User: The target is a subtilisin inhibitor domain-containing protein from Streptosporangiales.

Target sequence: MMRTIGTIALCAAFLACSSSAAQAARPPKGKFKIVIAVKNGPTRGATLHCSPDSGTHPHPRAACDVVRKVGGDLTRIHVPADSGCGLEVKPYAVMITGTWRGKKVQWSKGYRNFCAMQAAAGKLLS

Starting minibinder: QVDFENMSEEDMVKFMFKQFDEEVEREKKKGRKLSKEDKEKLLKGFEEMGEKMSEMFKKMDQQ

Structure prediction before any mutation:
């Protein structure tokens, strides 16, 4: 019992490799294609990359903030009960595909009108 | 009968509208004007269809 010579072990601890400056290159945490169509109207498509934020989406940072707030689980996006969006009947259909943190995402949603879509998803569906 | 694995995102949104239109026509064939309540039921069905499709995608991805 004893004769534990700690001097040898201390040399390995001083390498401090855990603090290495090896910041991993940051591939996007999310990559998406977003398609939004209005009934009897146009269909739009956009690409969105998140963290870092980019793509053809008109508001990449704001859109990615929505995705990050739900941790990439788009099924958490709901129309608030108190949205006040009225009864306009102008349906929107949305399809989003892509990946988040290496996992496949496929998500669809129907909204009764633009107000409902905006209240639920904000800039993600702009 | 629908093969979602081979549909583009644009095809998927067109499919959603086709299902909605078919439901609207089915309600019209009951021989009365669509009430406000009928229209709200149709819109609720449209909103829920997206959720059902998303659940189906999850099953397909996990196999």
């Amino acid at each position: 019992m004893m004769r534990t010579i700690g001097t040898i072990a201390l040399c390995a601890a001083f390498l401090a490799c855990s603090s290495s400056a090896a910041q991993a290159a940051r591939p996007p945490k999310g990559k998406f294609k977003i398609v939004i169509a209005v009934k009897n109207g146009p269909t739009r498509g956009a690409t969105l990359h998140c963290s870092p934020d980019s793509g053809t989406h008109p508001h990449p940072r704001a859109a990615c903030d929505v995705v990050r707030k739900v941790g990439g689980d788009l099924t958490r996006i709901h129309v608030p009960a108190d949205s006040g969006c009225g009864l306009e009947v102008k349906p929107y259909a949305v399809m989003i595909t892509g990946t988040w943190r290496g996992k496949k995402v496929q998500w669809s949603k129907g909204y009764r009108n633009f107000c409902a879509m905006q209240a639920a998803a904000g800039k993600l569906l702009s | 009968q629908v093969d979602f694995e081979n549909m583009s995102e644009e095809d998927m949104v067109k499919f959603m509208f086709k299902q909605f239109d078919e439901e609207v026509e089915r309600e019209k064939k009951k021989g009365r004007k669509l009430s406000k309540e009928d229209k709200e039921k149709l819109l609720k069905g449209f909103e829920e269809m997206g959720e059902k499709m998303s659940e189906m995608f999850k099953k397909m991805d996990q196999q």

Expert: Every structure and binding outcome here comes from computation, not measurement.

User: What does replacing M with F at position 12, in the binder's first helix, do? M12 rests on target M95.

Expert: It is predicted to be tolerated, and the starting design remains the incumbent. The ring reaches target A93, V94 and S108 as well as M95, but binder E9 and V13 lose some packing, which may cancel the gain.

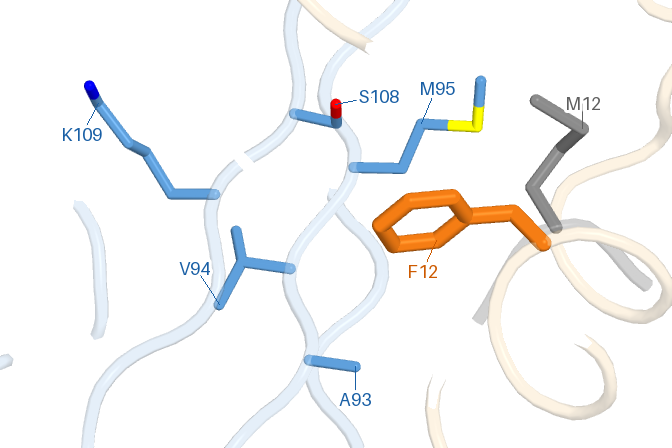
M to F at position 12 near target A93, V94, M95 and S108, with the old side chain gray, the new one orange and target residues blue. Throughout, dashed lines are the polar contacts of just the one model drawn; the text counts only contacts that most of the models share.

User: In the second helix, F57 lies against target M95 and Q106. What about F to W at position 57?

Expert: The modelled interaction is about as strong, so the incumbent stays. The larger ring finds only the same two partners.

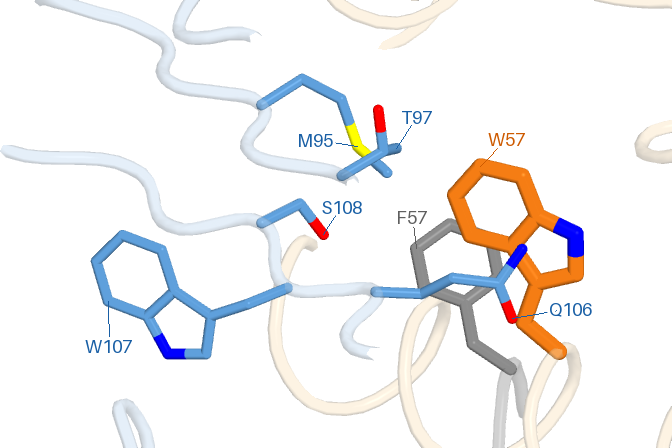
F to W at position 57, with target M95, Q106 and W107.

User: And S to T at position 54? This second-helix serine touches target W107 and hydrogen bonds to the backbone of S108.

Expert: This replacement is predicted to be advantageous, and the mutant becomes the incumbent. T54 keeps both contacts and adds another hydrogen bond to target S108. Its extra methyl group may hold the hydroxyl in a useful orientation.

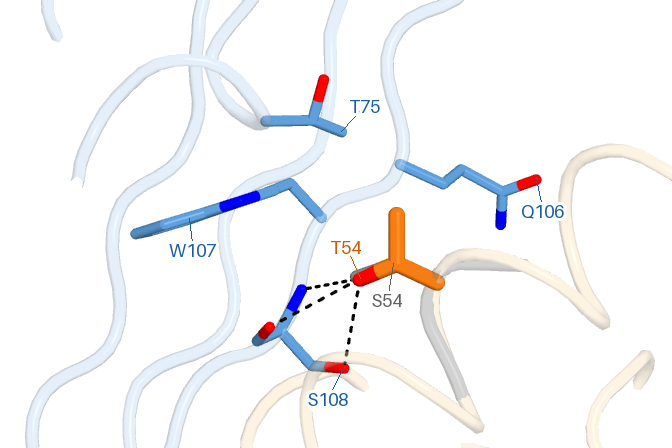
S to T at position 54, with target W107 and S108.

User: Binder E40 forms a salt bridge with target R112. How does E to A at position 40 fare?

Expert: Predicted binding hardly changes, and the incumbent stands. Alanine makes no lasting contact with the target. The bridge may be dispensable because binder E47 also pairs with R112.

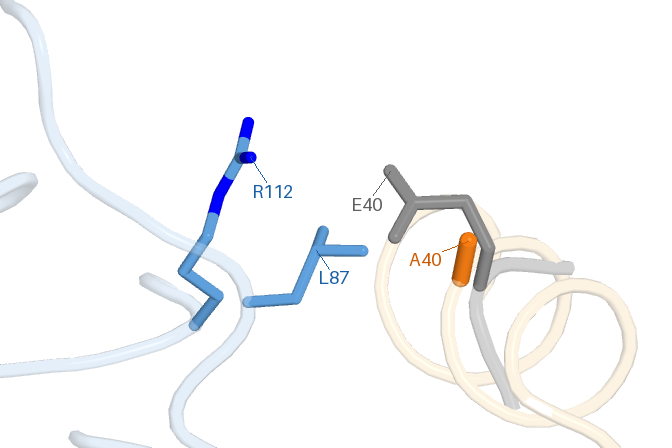
E to A at position 40, with target L87 and R112.

User: What about F to V at position 20, where the first helix leans on target K39 and P91?

Expert: That is expected to hurt, so F20 stays. Valine loses both contacts, probably because it is too short to reach them, and its branched shape is also less suited to a helix.

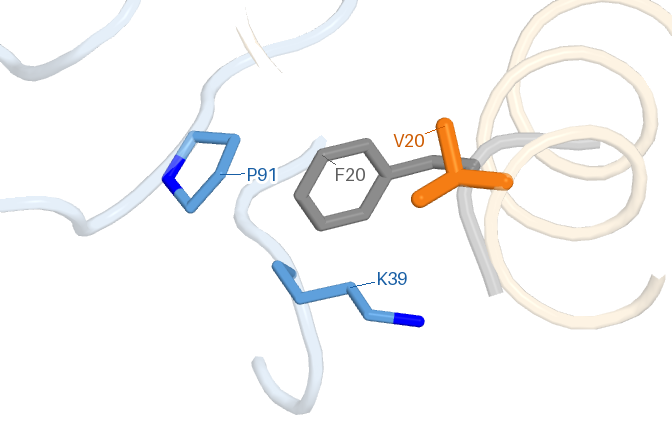
F to V at position 20, with target K39 and P91.

User: Suppose M to E at position 12 comes with F to A at position 46. M12 touches target M95, while F46 covers target P91, Y92, A93 and G110.

Expert: The mutant is predicted to bind far worse and is dropped. It has no reliable docked arrangement from which to read contacts. Placing a charge beside a nonpolar patch and removing a broadly packed ring could each be costly, but their effects cannot be separated.

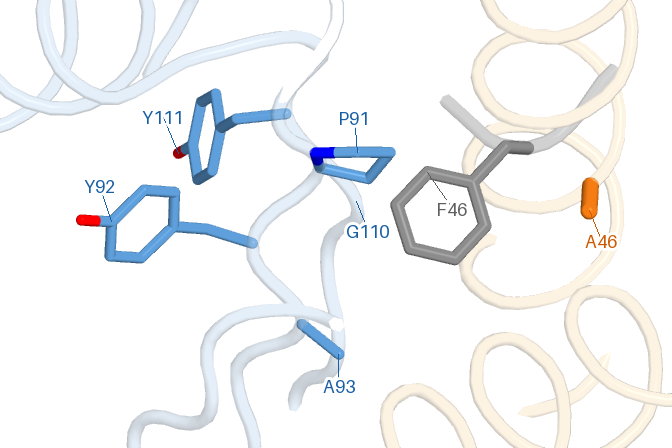
F to A at position 46, overlaid on the incumbent's pose, with target P91, Y92, A93 and G110.

User: Binder E9 sits against target K33, V35, M95 and T97, with a salt bridge to K33 and a hydrogen bond to T97. What happens with E to K at position 9?

Expert: The modelled interaction gets weaker, and the incumbent is kept. K9 retains the other partners but loses target K33, and binder E10 loses its own bridge to K33. Repulsion between the two lysines is a likely cause.

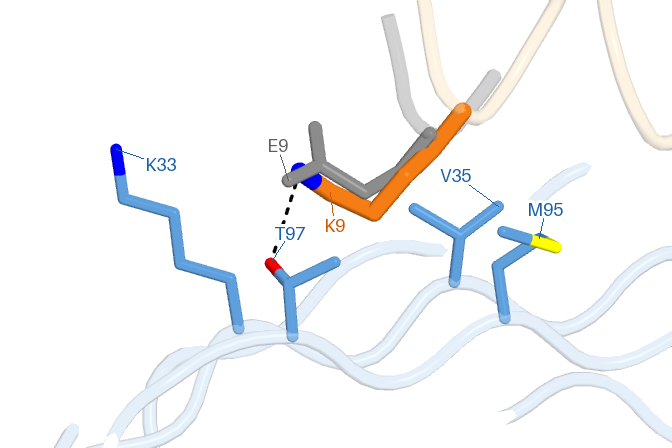
E to K at position 9, with target K33, V35, M95 and T97.

User: How about E to S at position 51? This second-helix glutamate lies along target K109 and forms a salt bridge with it.

Expert: It is predicted to be tolerated, without displacing the incumbent. Serine only grazes target S108 and K109, and binder E47 and T54 each lose a hydrogen bond. The contacts do not explain why these losses cost so little.

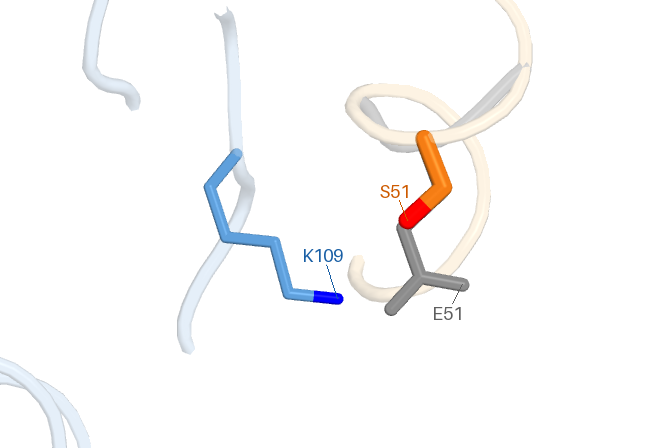
E to S at position 51, with target K109.

User: Back at the phenylalanine touching target K39 and P91, what does F to K at position 20 do?

Expert: It is predicted to be severely damaging and is discarded. Lysine holds on to neither partner. It gives up the ring's packing, as valine does, and also brings a positive charge near target K39, which may explain the larger penalty.

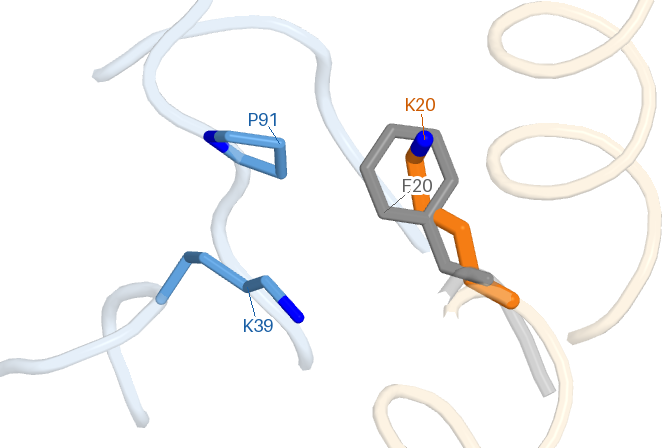
F to K at position 20, with target K39 and P91.

User: Take L to F at position 43 with D to L at position 61, both in the second helix. L43 contacts target V89 and R112, and D61 pairs with target K104.

Expert: Together they are expected to hurt, so neither is kept. F43 has the same partners, L61 touches K104 without a salt bridge, and binder E47 loses contacts with target Y111 and R112. The bulky ring may disturb E47, though the pair leaves the cause open.

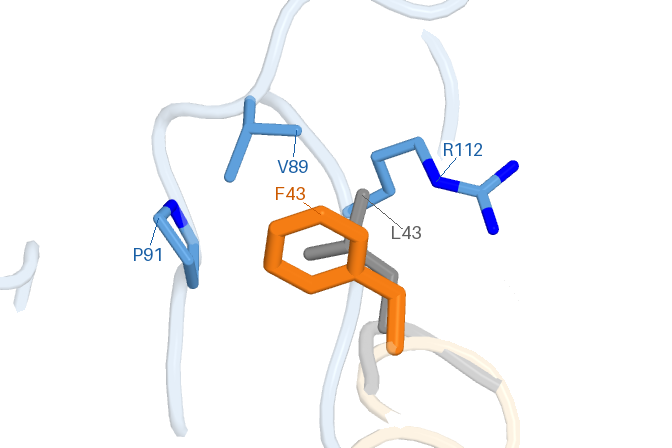
L to F at position 43, with target V89, P91 and R112.

User: What of F to Q at position 17 with K to S at position 58? F17 spans target A37, V38, K39, P91, Y92 and A93, while K58 only brushes target T75.

Expert: Predicted binding is worse, and the incumbent holds. The binder docks differently, with neither new residue in stable contact. Losing the widely packed ring is the more plausible cause, although it is not tested alone.

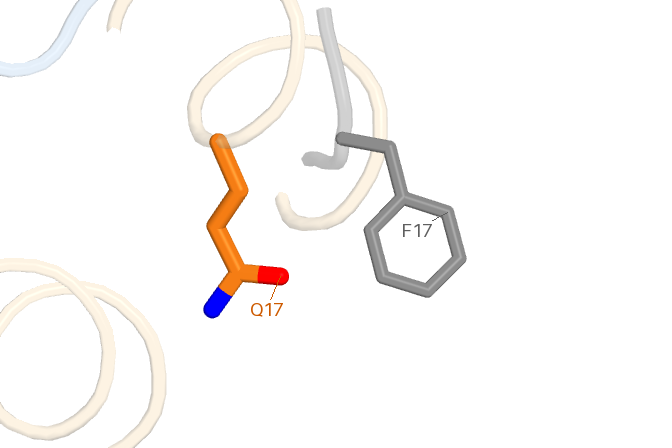
F to Q at position 17, with the incumbent binder overlaid on the new pose and no target residue close enough to draw.

User: And K to M at position 36 with F to L at position 57? K36 skims target L87, and F57 meets target M95 and Q106.

Expert: The pair makes little predicted difference and is not carried forward. M36 has no persistent partner, and L57 keeps only Q106, suggesting that position 57 can spare its contact with M95.

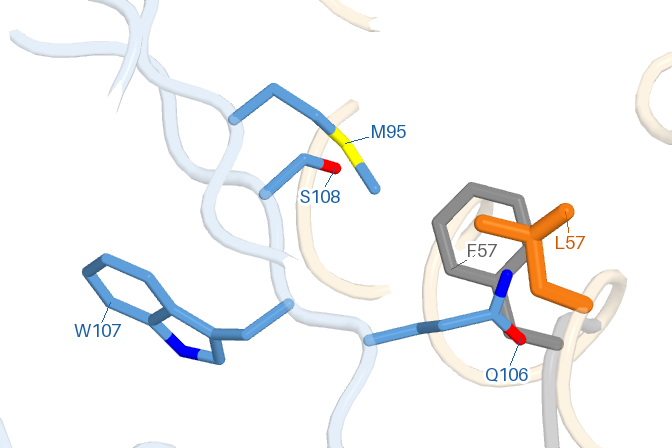
F to L at position 57, with target M95 and Q106.

User: Consider E to A at position 9 with F to Y at position 20. E9 bonds to target K33 and T97 and touches V35 and M95, while F20 rests on target K39 and P91.

Expert: Both together are predicted to be tolerated, leaving the incumbent in place. A9 keeps V35 and M95, and Y20 keeps K39. The bonds made by E9 look optional, which suggests that lysine's penalty there comes from its positive charge.

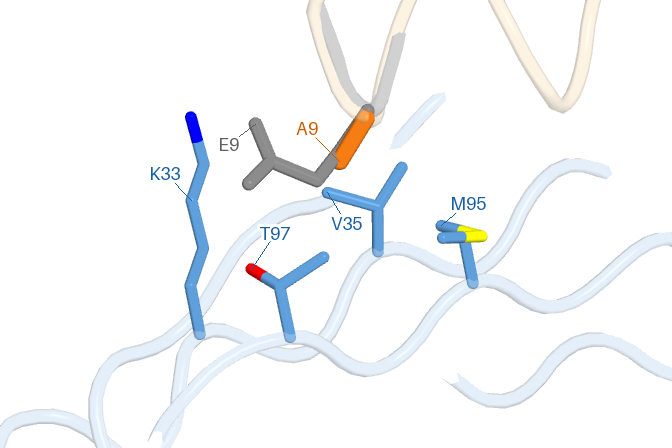
E to A at position 9, with target K33, V35, M95 and T97.

User: What about L to I at position 43 with E to D at position 51? L43 touches target V89 and R112, and E51 lies against target K109 in a salt bridge.

Expert: The modelled interaction gets stronger, and this mutant takes over as incumbent, with T54 retained. I43 adds target P91 to its partners, while the shorter D51 keeps the bridge with less packing. Isoleucine's shape may suit the nonpolar V89 and P91 patch, but neither replacement can be credited alone.

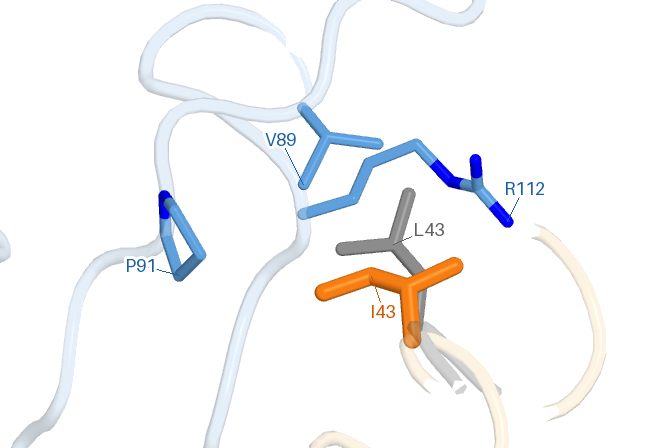
L to I at position 43, with target V89, P91 and R112.

User: How does E to P at position 9 do with F to L at position 57? E9 contacts target K33, V35, M95 and T97, and F57 contacts target M95 and Q106.

Expert: Predicted binding stays level, so the incumbent is unchanged. P9 keeps V35 and M95, and L57 keeps Q106. Proline often disrupts helices, but probably fits here because it is near the start of one.

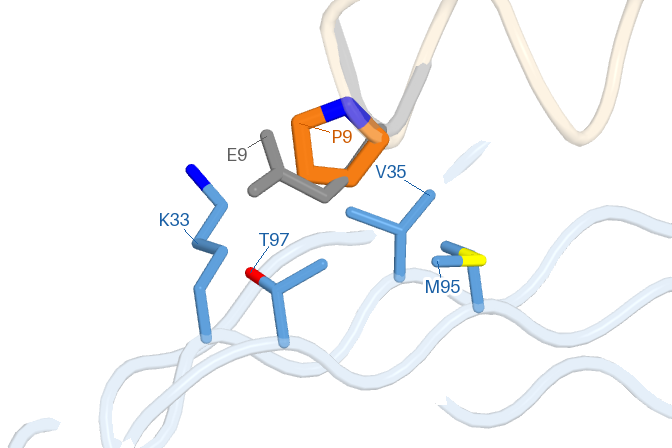
E to P at position 9, with target K33, V35, M95 and T97.

User: E23, in the binder's first helix, has no regular target partner. What does E to D at position 23 change?

Expert: It is expected neither to help nor to hurt, and is not adopted. Aspartate keeps the charge and likewise stays clear of the target.

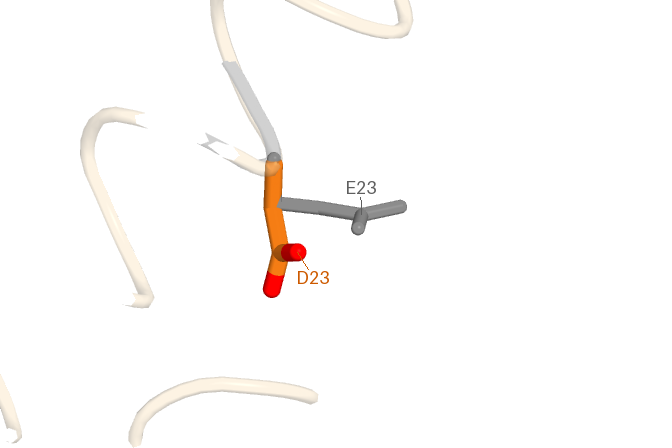
E to D at position 23, with no target residue close enough to draw.

User: And D to A at position 61, where the aspartate touches target K104 and forms a salt bridge?

Expert: This is predicted to be tolerated, and the incumbent remains. Alanine loses K104, so that bridge seems to add little. This points toward F43 as the trouble in the earlier pair with L61, although leucine and alanine need not behave alike.

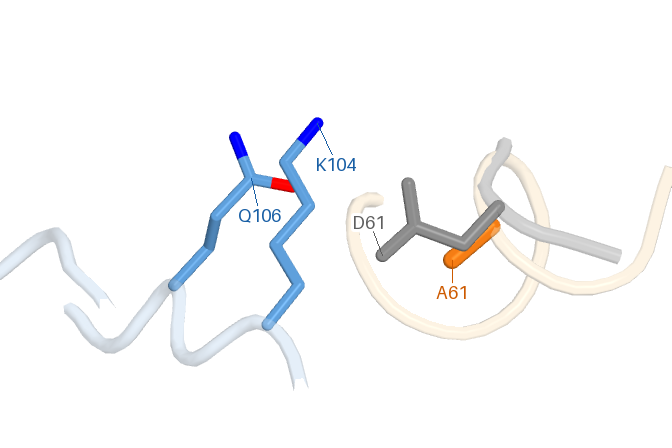
D to A at position 61, with target K104 and Q106.

User: What does F to Y at position 20 do alone? In this incumbent, F20 touches just target K39.

Expert: The mutant is predicted to bind about as well and does not replace the incumbent. Tyrosine also lies against K39. Unlike valine or lysine, it offers a flat ring, which probably suits that side chain's hydrocarbon stem.

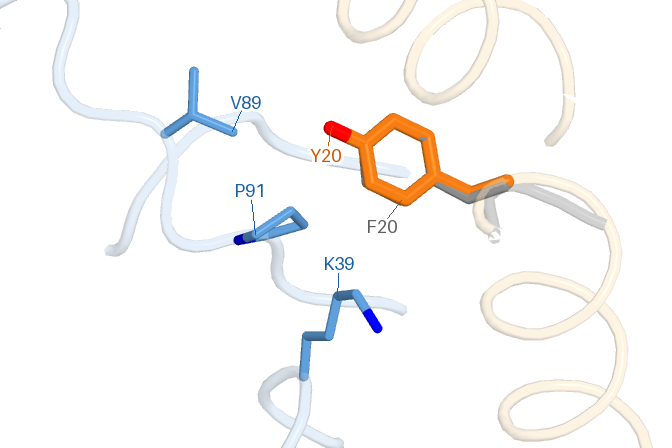
F to Y at position 20, with target K39, V89 and P91.

User: What if F to Y at position 20 joins F to L at position 57? F20 touches target K39, and F57 touches target M95 and Q106.

Expert: The modelled interaction holds steady, as does the incumbent. Y20 keeps K39 and L57 keeps only Q106, consistent with both positions accepting these similar side chains.

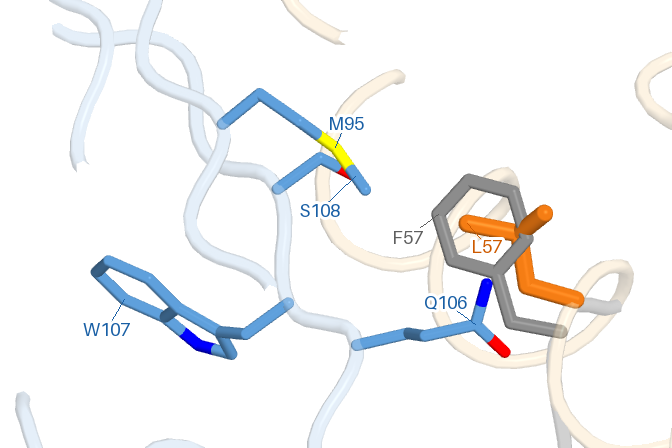
F to L at position 57, with target M95 and Q106.

User: Which design is best overall, and what does this target want?

Expert: The best carries S to T at position 54, L to I at position 43 and E to D at position 51, and is predicted to bind far better than the start, with a confidently modelled interface.

Final sequence: QVDFENMSEEDMVKFMFKQFDEEVEREKKKGRKLSKEDKEKLIKGFEEMGDKMTEMFKKMDQQ

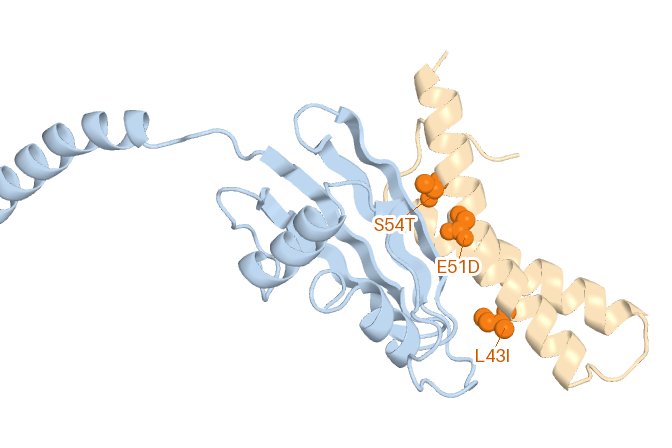
The final complex, with the target pale blue, the binder pale orange and the side chains that differ from the start as orange spheres.

The predictions favor nonpolar side chains from both helices covering the target's strands. Binder F17 and F46 pack broadly around target P91, Y92 and A93, while M12, V13 and M16 cover the stretch from A93 to M95. Both rings look worth keeping, although each is removed only alongside another replacement. Position 20 favors an aromatic ring, F or Y, against target K39.

On the second helix, the predictions favor threonine at 54, hydrogen bonding to target S108, and isoleucine at 43 together with aspartate at 51. Position 57 accepts F, W or L. Acidic binder residues meet the target's lysines and R112, but the bridges from positions 9, 40, 51 and 61 each appear dispensable.

The predictions argue against lysine at 9 or 20, where it faces target lysines, and against valine at 20. With less certainty, they also argue against a charge at 12, a bulky ring at 43, and small or polar side chains in place of F17 and F46.